# Mutating a minibinder against a DUF3299 domain-containing protein

The target was a DUF3299 domain-containing protein from Alphaproteobacteria.

Target sequence: MGKVRIKRSLLASALLLGLWGGSAQAEPFIVTWGELRADRPSSCSALLENYLTQPKCTQQAASARLLSRQYEKCAPGSADLDGKTVRIAGYAHPLEFQFKDVKEFLLIPPLRRDCTHPPPPLPDQVISVQFPNGMDVNADPVWVTGVLRRERAKTHLATANYTLQATSVTQATIPEVSLTN

Starting binder sequence: MTREEFLALIRRFKRDLERFVRETGLMPYDLATVREIERLIANPRITPAQARQARRDLAAIHLRQWLYKEELKQ

The two are predicted to dock like this:
């Protein structure tokens, strides 16, 4: 019994050393789609309200497509989030009609009232994701983790004002993506 | 993806879009486009550039259907 007590003191010291490593690393933090749209200029308020209150998406809303170029200036994205390691939930959509081993995709939120003849979301609500490991895309929401940049990526599907270099993509739940929208 | 695999995927999507058009009345011109793409890809003499453009056009139609489906849930 007497010789075991000395070794227990050394183990307690080792446990304190283990705590410093976890909190000092660049740990990802959860970002909401609301935070991604926080920097919309107040001078755009009337234009954005008109865009967001458009009637239900119909094929007859051709004028809304023409106006989408004007609306892109009003969704610049957040400078404060540029270069941050983040975690965000959304829906993945590939750039081409291929759903296996997808390495580049758009991440978009659940639908909000920004639909004008089902247009893509405004650029601050689209993330162009690079994921070199690849994933199979389905209809389920996903968590994406990586370095977010405030950077324009124009695609034939949508303009994104964010890019993300992803290190992880995992399944999300519908409640999770709704709470962070 | 081989041409035969691509054609099978197009046909599966076409059937889903046909149902969607019947049930909602939405996207009838997009369905016509999918049918044209099916005929194009069924031709074994298509070029790689034509096949890529078809994949891009179908991705746009697929995204548009997804956006409509999300709106209809509300």
């Amino acid at each position: 019994m007497g010789k075991v007590r000395i070794k227990r003191s050394l183990l307690a010291s080792a446990l304190l050393l283990g705590l410093w490593g976890g909190s000092a690393q660049a740990e990802p933090f959860i970002v909401t789609w609301g935070e991604l749209r926080a920097d919309r200029p107040s001078s755009c308020s009337a234009l954005l309200e008109n865009y967001l209150t458009q009637p239900k998406c119909t094929q007859q809303a051709a004028s809304a497509r023409l106006l989408s170029r004007q609306y892109e200036k009003c969704a610049p994205g957040s400078a404060d989030l540029d270069g941050k390691t983040v975690r965000i939930a959304g829906y993945a959509h590939p750039l081409e009609f291929q759903f296996k081993d997808v390495k580049e995709f758009l991440l978009i939120p659940p639908l909000r009232r920004d639909c004008t003849h089902p247009p893509p979301p405004l650029p601050d609500q689209v993330i162009s994701v690079q994921f070199p490991n690849g994933m199979d895309v389905n209809a389920d929401p996903v968590w994406v983790t990586g370095v977010l940049r405030r950077e324009r990526a124009k695609t034939h599907l949508a303009t994104a004002n964010y890019t993300l270099q992803a290190t992880s993509v995992t399944q999300a739940t519908i409640p999770e993506v709704s709470l962070t929208n | 993806m081989t041409r035969e695999e691509f054609l099978a995927l197009i046909r599966r999507f076409k059937r889903d879009l046909e149902r969607f058009v019947r049930e909602t009345g939405l996207m009838p011109y997009d369905l016509a486009t999918v049918r044209e793409i099916e005929r194009l890809i069924a031709n074994p003499r298509i070029t790689p550039a034509q096949a890529r453009q078809a994949r891009r056009d179908l991705a746009a139609i697929h995204l548009r259907q997804w956006l409509y489906k999300e709106e209809l849930k509300q």

All structures and binding changes described here were predicted by computation, not observed in experiments.

## 1. Phe13Ile

The Phe13Ile variant was predicted to bind far worse than the starting design, which served as the first reference. Phe13, in the binder's first helix, had rested against Phe97 in a target loop. With isoleucine, the binder could not be placed reliably on the target. A shorter side chain that branches next to the backbone may have fitted poorly here, and the mutation was dropped.

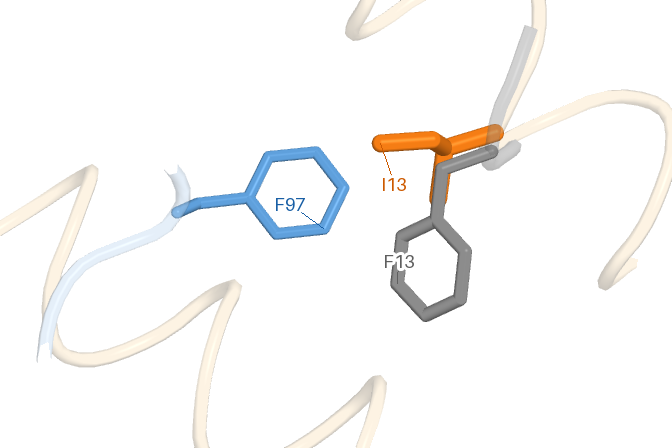
Phe13Ile beside target Phe97, with the old side chain in gray, the new one in orange and the target residue in blue. Dashes in these pictures mark polar contacts in a single prediction; only those that persist from model to model count as bonds in the text.

## 2. Arg52Lys

Arg52Lys was expected to help, and the variant became the reference. Arg52, in the binder's third helix, had both lain against target Glu96 and formed a salt bridge with it. Lysine kept the salt bridge without the packing, which suggested that arginine's broad guanidinium group was unnecessary. The contacts alone did not explain the gain.

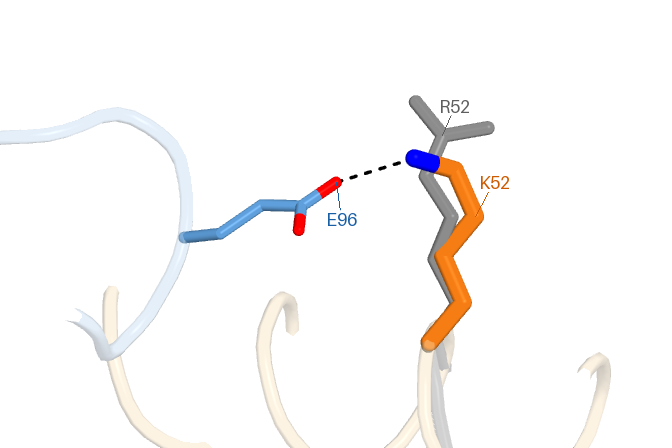
Arg52Lys beside target Glu96.

## 3. Ala59Leu

With Ala59Leu, the design was expected to be a much weaker binder. The methyl group of Ala59, in the binder's third helix, had sat against target Glu96, and the leucine variant gave no dependable model of the complex. The helix probably ran too close to the target loop to admit a larger side chain. Alanine stayed.

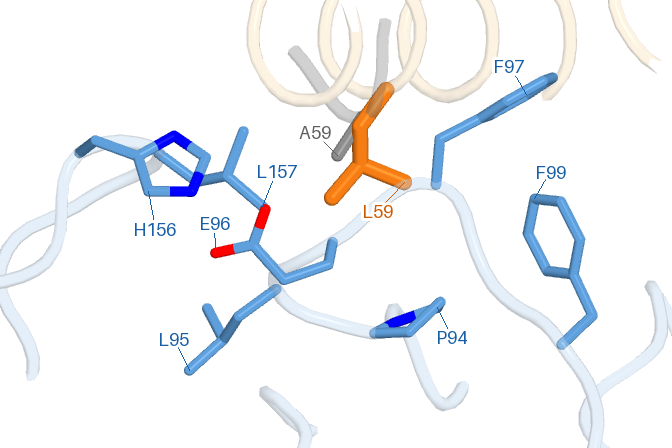
Ala59Leu among target residues including Leu95, Glu96, Phe97, His156 and Leu157.

## 4. Leu9Arg+Leu67Phe

Leu9Arg+Leu67Phe was predicted to bind about as well as the reference, and neither mutation was kept. In the binder's first helix, Leu9 had nestled against target Phe97 and Phe99, whereas arginine only grazed target Phe97, Gln98 and Lys100. In the third helix, Leu67 had met target Leu111, and phenylalanine reached target Pro121 as well. Binder Glu71 also gained contact with target His117. A hydrophobic loss at one site may have offset a gain at the other, but neither mutation was tested alone.

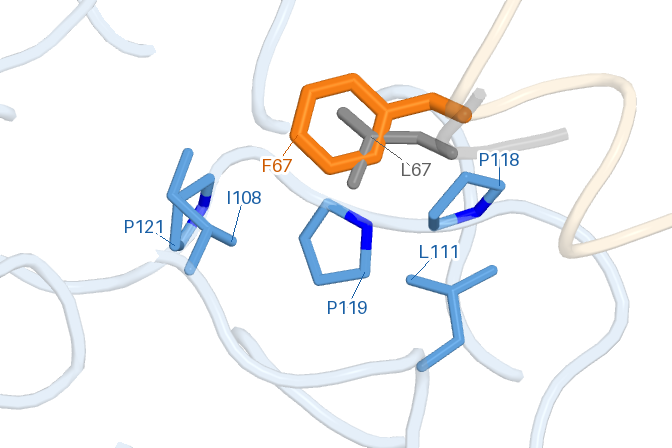
Leu67Phe with target Ile108, Leu111, Pro118, Pro119 and Pro121.

## 5. Ile10Phe

Ile10Phe was expected to make little difference, so the reference stood. Both side chains at this first-helix position merely brushed target Phe97, suggesting that it lay too far to the side for a larger ring to matter. Elsewhere, binder His62 gained a hydrogen bond to target His93, while binder Arg55 lost its packing against target Glu96.

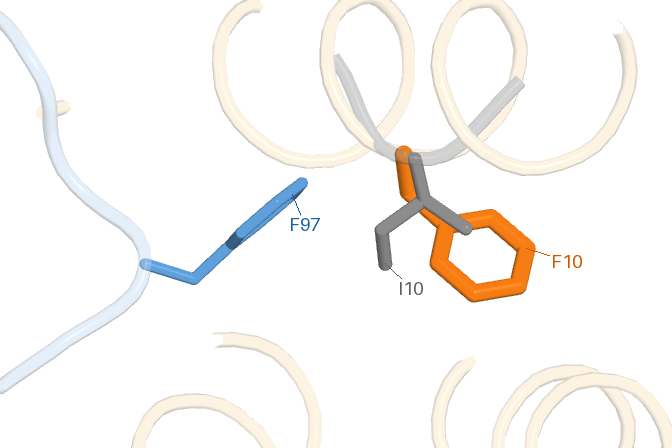
Ile10Phe near target Phe97.

## 6. Ala60Tyr

The variant carrying Ala60Tyr was predicted to bind worse and was set aside. Ala60, in the binder's third helix, had hardly reached target Leu157, while tyrosine settled against it. That added contact did not account for the loss, although accommodating a bulky ring with a polar hydroxyl may have carried a cost.

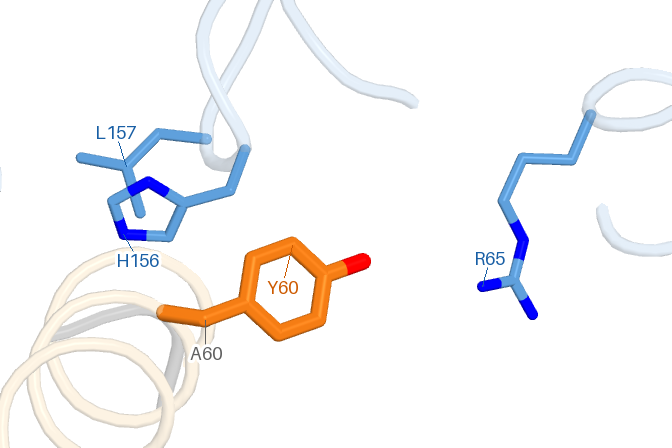
Ala60Tyr with target Arg65, His156 and Leu157.

## 7. Phe13Leu+Tyr68Ser

Phe13Leu+Tyr68Ser was expected to be a stronger binder, and both mutations joined Arg52Lys in the reference. Binder Leu13 preserved the contact with target Phe97, so that contact did not require an aromatic partner. Tyr68, in the binder's third helix, had leaned on target Thr116, His117 and Pro118 and formed a hydrogen bond with His117. Serine only skimmed target Cys115 and Pro118.

Meanwhile, binder Leu26 came against target Thr116, and binder His62 gained a hydrogen bond to target His93. Removing the tyrosine ring may have let the surfaces settle together differently, but the benefit could not be assigned to either mutation alone.

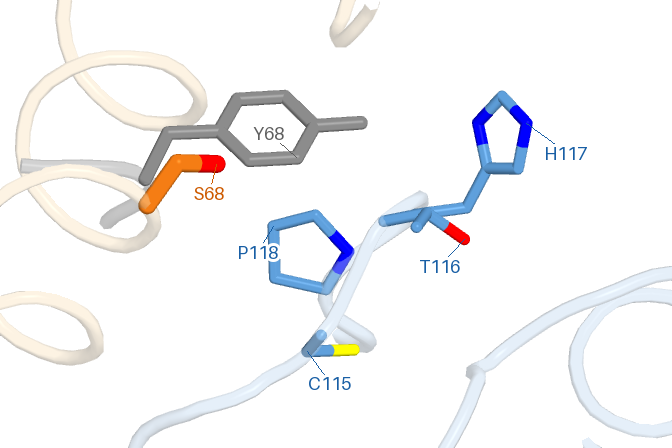
Tyr68Ser beside target Cys115, Thr116, His117 and Pro118.

## 8. Leu58Pro

Leu58Pro was expected to hurt badly. Binder Leu58 had been another hydrophobic partner of target Phe97, and with proline no trustworthy binding arrangement emerged. Proline lacks the backbone amide hydrogen that a helix uses for bonding, so it probably distorted the third helix, which carried most of the interface. Leucine was retained.

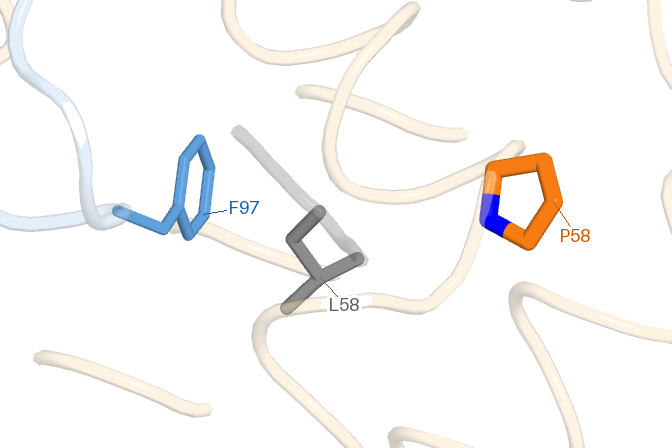
Leu58Pro near target Phe97, with the variant laid onto the earlier design's pose.

## 9. Leu67Tyr

With Leu67Tyr, the binder was predicted to bind worse, leaving the reference unchanged. Leucine had contacted target Leu111 and Pro118, and tyrosine extended this to target Ile108 and Pro121. Binder Trp66 gained contact with target His93, but the hydrogen bonds to that histidine from binder His62 and the Leu63 backbone disappeared. The hydroxyl may have suited this nonpolar patch poorly. Phenylalanine, which lacks it, had seemed tolerable, though only in a double mutant.

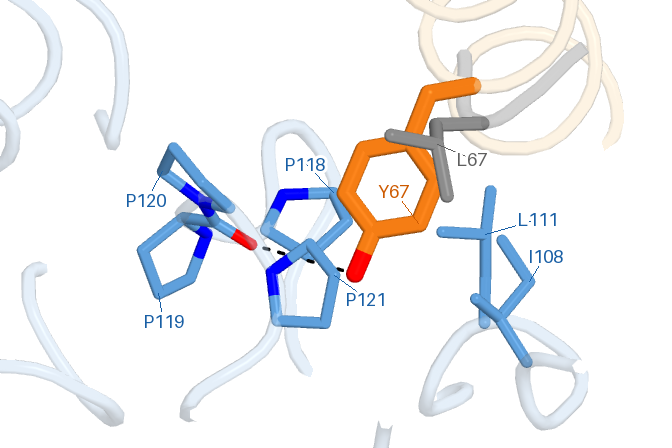
Leu67Tyr with target Ile108, Leu111 and Pro118 through Pro121.

## 10. Lys52Gln

Lys52Gln was expected neither to help nor to hurt, and lysine stayed. The salt bridge from binder Lys52 to target Glu96 gave way to a hydrogen bond from glutamine. A neutral donor apparently served about as well as a positive charge at this position.

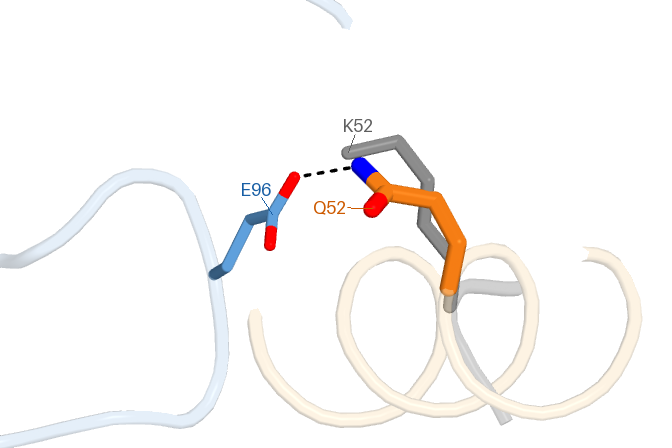
Lys52Gln beside target Glu96.

## 11. Ala59Tyr

The Ala59Tyr variant was predicted to bind far worse and was discarded. Binder Ala59 had fitted against target Glu96, whereas tyrosine left the position of the whole binder uncertain. An aliphatic and an aromatic replacement had now fared alike, pointing to lack of room as the likely cause.

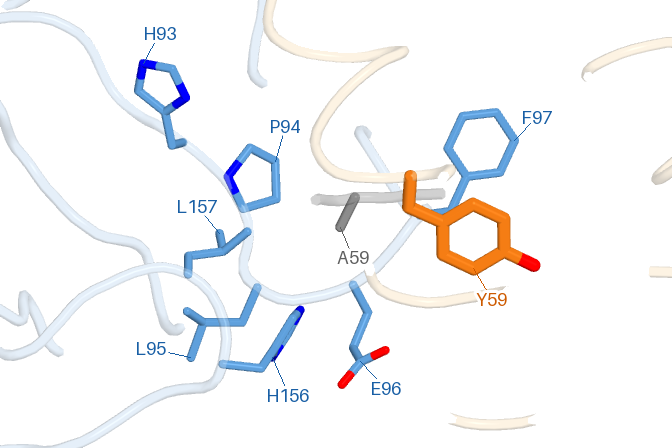
Ala59Tyr among target His93 through Phe97, His156 and Leu157.

## 12. Leu58Ile

Leu58Ile was expected to give a weaker binder and was not carried forward. Isoleucine still met target Phe97, but binder Leu13 lost contact with that residue, and binder Arg55 lost its backbone-to-backbone hydrogen bond to it. The bond from binder His62 to target His93 also went. New packing by binder Lys52, Ala59 and Trp66, on target Glu96, Phe97 and His93 respectively, evidently did not compensate. Moving the branch closer to the backbone may have disturbed the fit around Phe97.

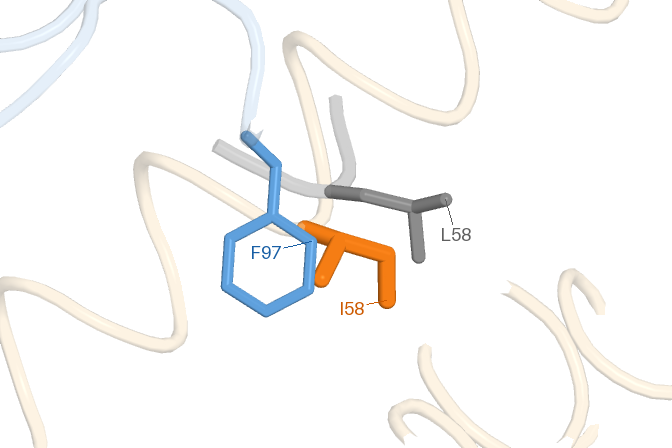
Leu58Ile beside target Phe97.

## 13. Arg56Gln

Arg56Gln was expected to hurt, so arginine remained. From the binder's third helix, Arg56 had lain against target Glu96 and His156, with both backbone and side-chain hydrogen bonding to His156. Glutamine kept the packing and the backbone bond but lost the side-chain bond. Farther along, binder Glu71 gained hydrogen bonds to the backbone of target Arg113 and Asp114. Arginine's reach, and perhaps its charge near Glu96, probably mattered more.

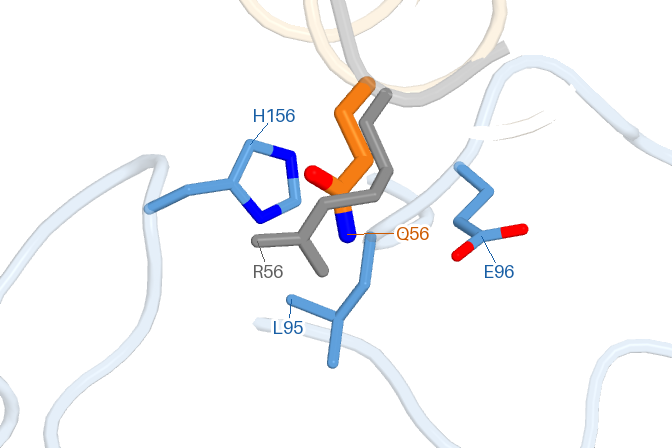
Arg56Gln with target Leu95, Glu96 and His156.

## 14. Leu13Ile

The Leu13Ile variant was predicted to bind worse, and the reference held. Isoleucine touched target Phe97 as leucine had, but the binder shifted on the target. Binder Trp66 gained packing on target His93 and a backbone hydrogen bond to target Arg112, and the backbones of binder Leu67 and target Arg113 formed a hydrogen bond. Binder Leu63 lost its backbone bond to target His93. Isoleucine had now trailed both phenylalanine and leucine here, suggesting a problem of shape rather than hydrophobicity.

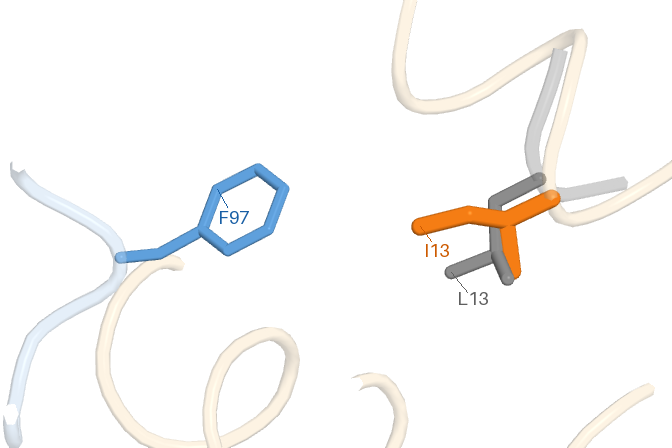
Leu13Ile near target Phe97, with the old binder laid onto the new pose.

## 15. Glu71Ala

With Glu71Ala, the design was predicted to bind better and became the reference. Glu71, near the end of the binder's third helix, had made only glancing contact with target Leu111, Arg112 and Arg113. Alanine tucked against target Arg113 and Pro118, perhaps because a small nonpolar group could approach this loop more easily than a solvated carboxylate. Binder Trp66 gained contact with target His93, while binder Phe6 left target Phe97. Binder His62 and Leu63 lost their hydrogen bonds to target His93, so those bonds appeared dispensable.

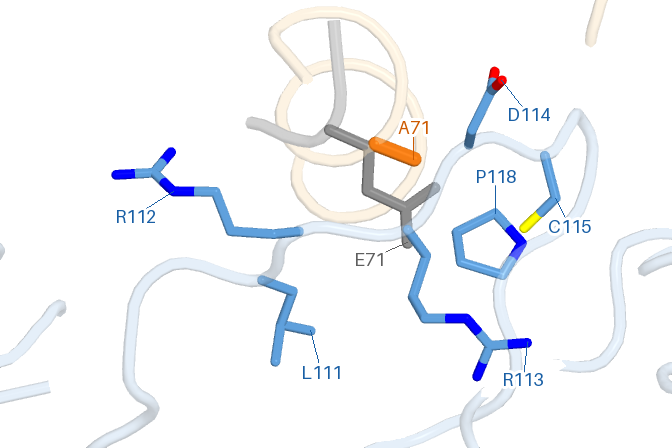
Glu71Ala with target Leu111 through Cys115 and Pro118.

## The final design

The best design carried Phe13Leu+Arg52Lys+Tyr68Ser+Glu71Ala. It was predicted to bind far better than the start, and its interface was modelled with confidence.

Final binder sequence: MTREEFLALIRRLKRDLERFVRETGLMPYDLATVREIERLIANPRITPAQAKQARRDLAAIHLRQWLSKEALKQ

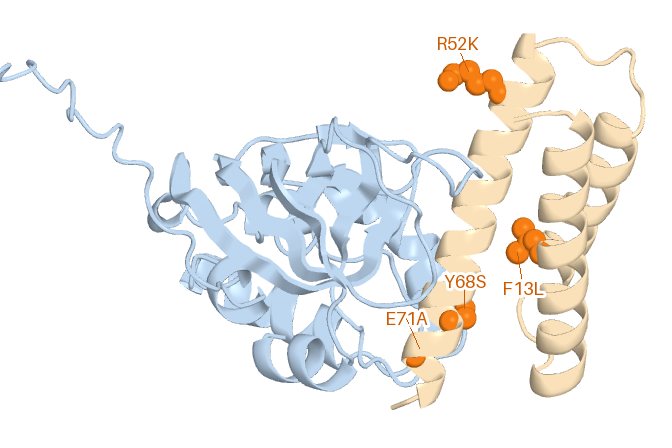
The whole final complex, with the target in pale blue, the binder in pale orange and the side chains that differ from the start as orange spheres.

## What this target wants from a binder

The predictions favored a hydrophobic cradle for target Phe97, built from binder Leu9, Leu13 and Leu58 with His62 alongside. Around target Glu96 and His156, they favored lysine or glutamine at binder position 52, arginine at 56 and a small alanine at 59. Binder Arg55 paired with target Glu96, and binder Leu63 and Trp66 covered target Tyr91, His93, Ile108 and Leu157, though these binder positions were never varied. Facing the target loop around Pro118, the preferred binder residues were small: alanine at 71 and, tested only alongside Phe13Leu, serine at 68.

The predictions disfavored isoleucine at binder positions 13 and 58, tyrosine at 60 and 67, glutamine at 56 and, very strongly, proline at 58 or bulk at 59. Side chains that fitted the available space appeared to matter more than added contact.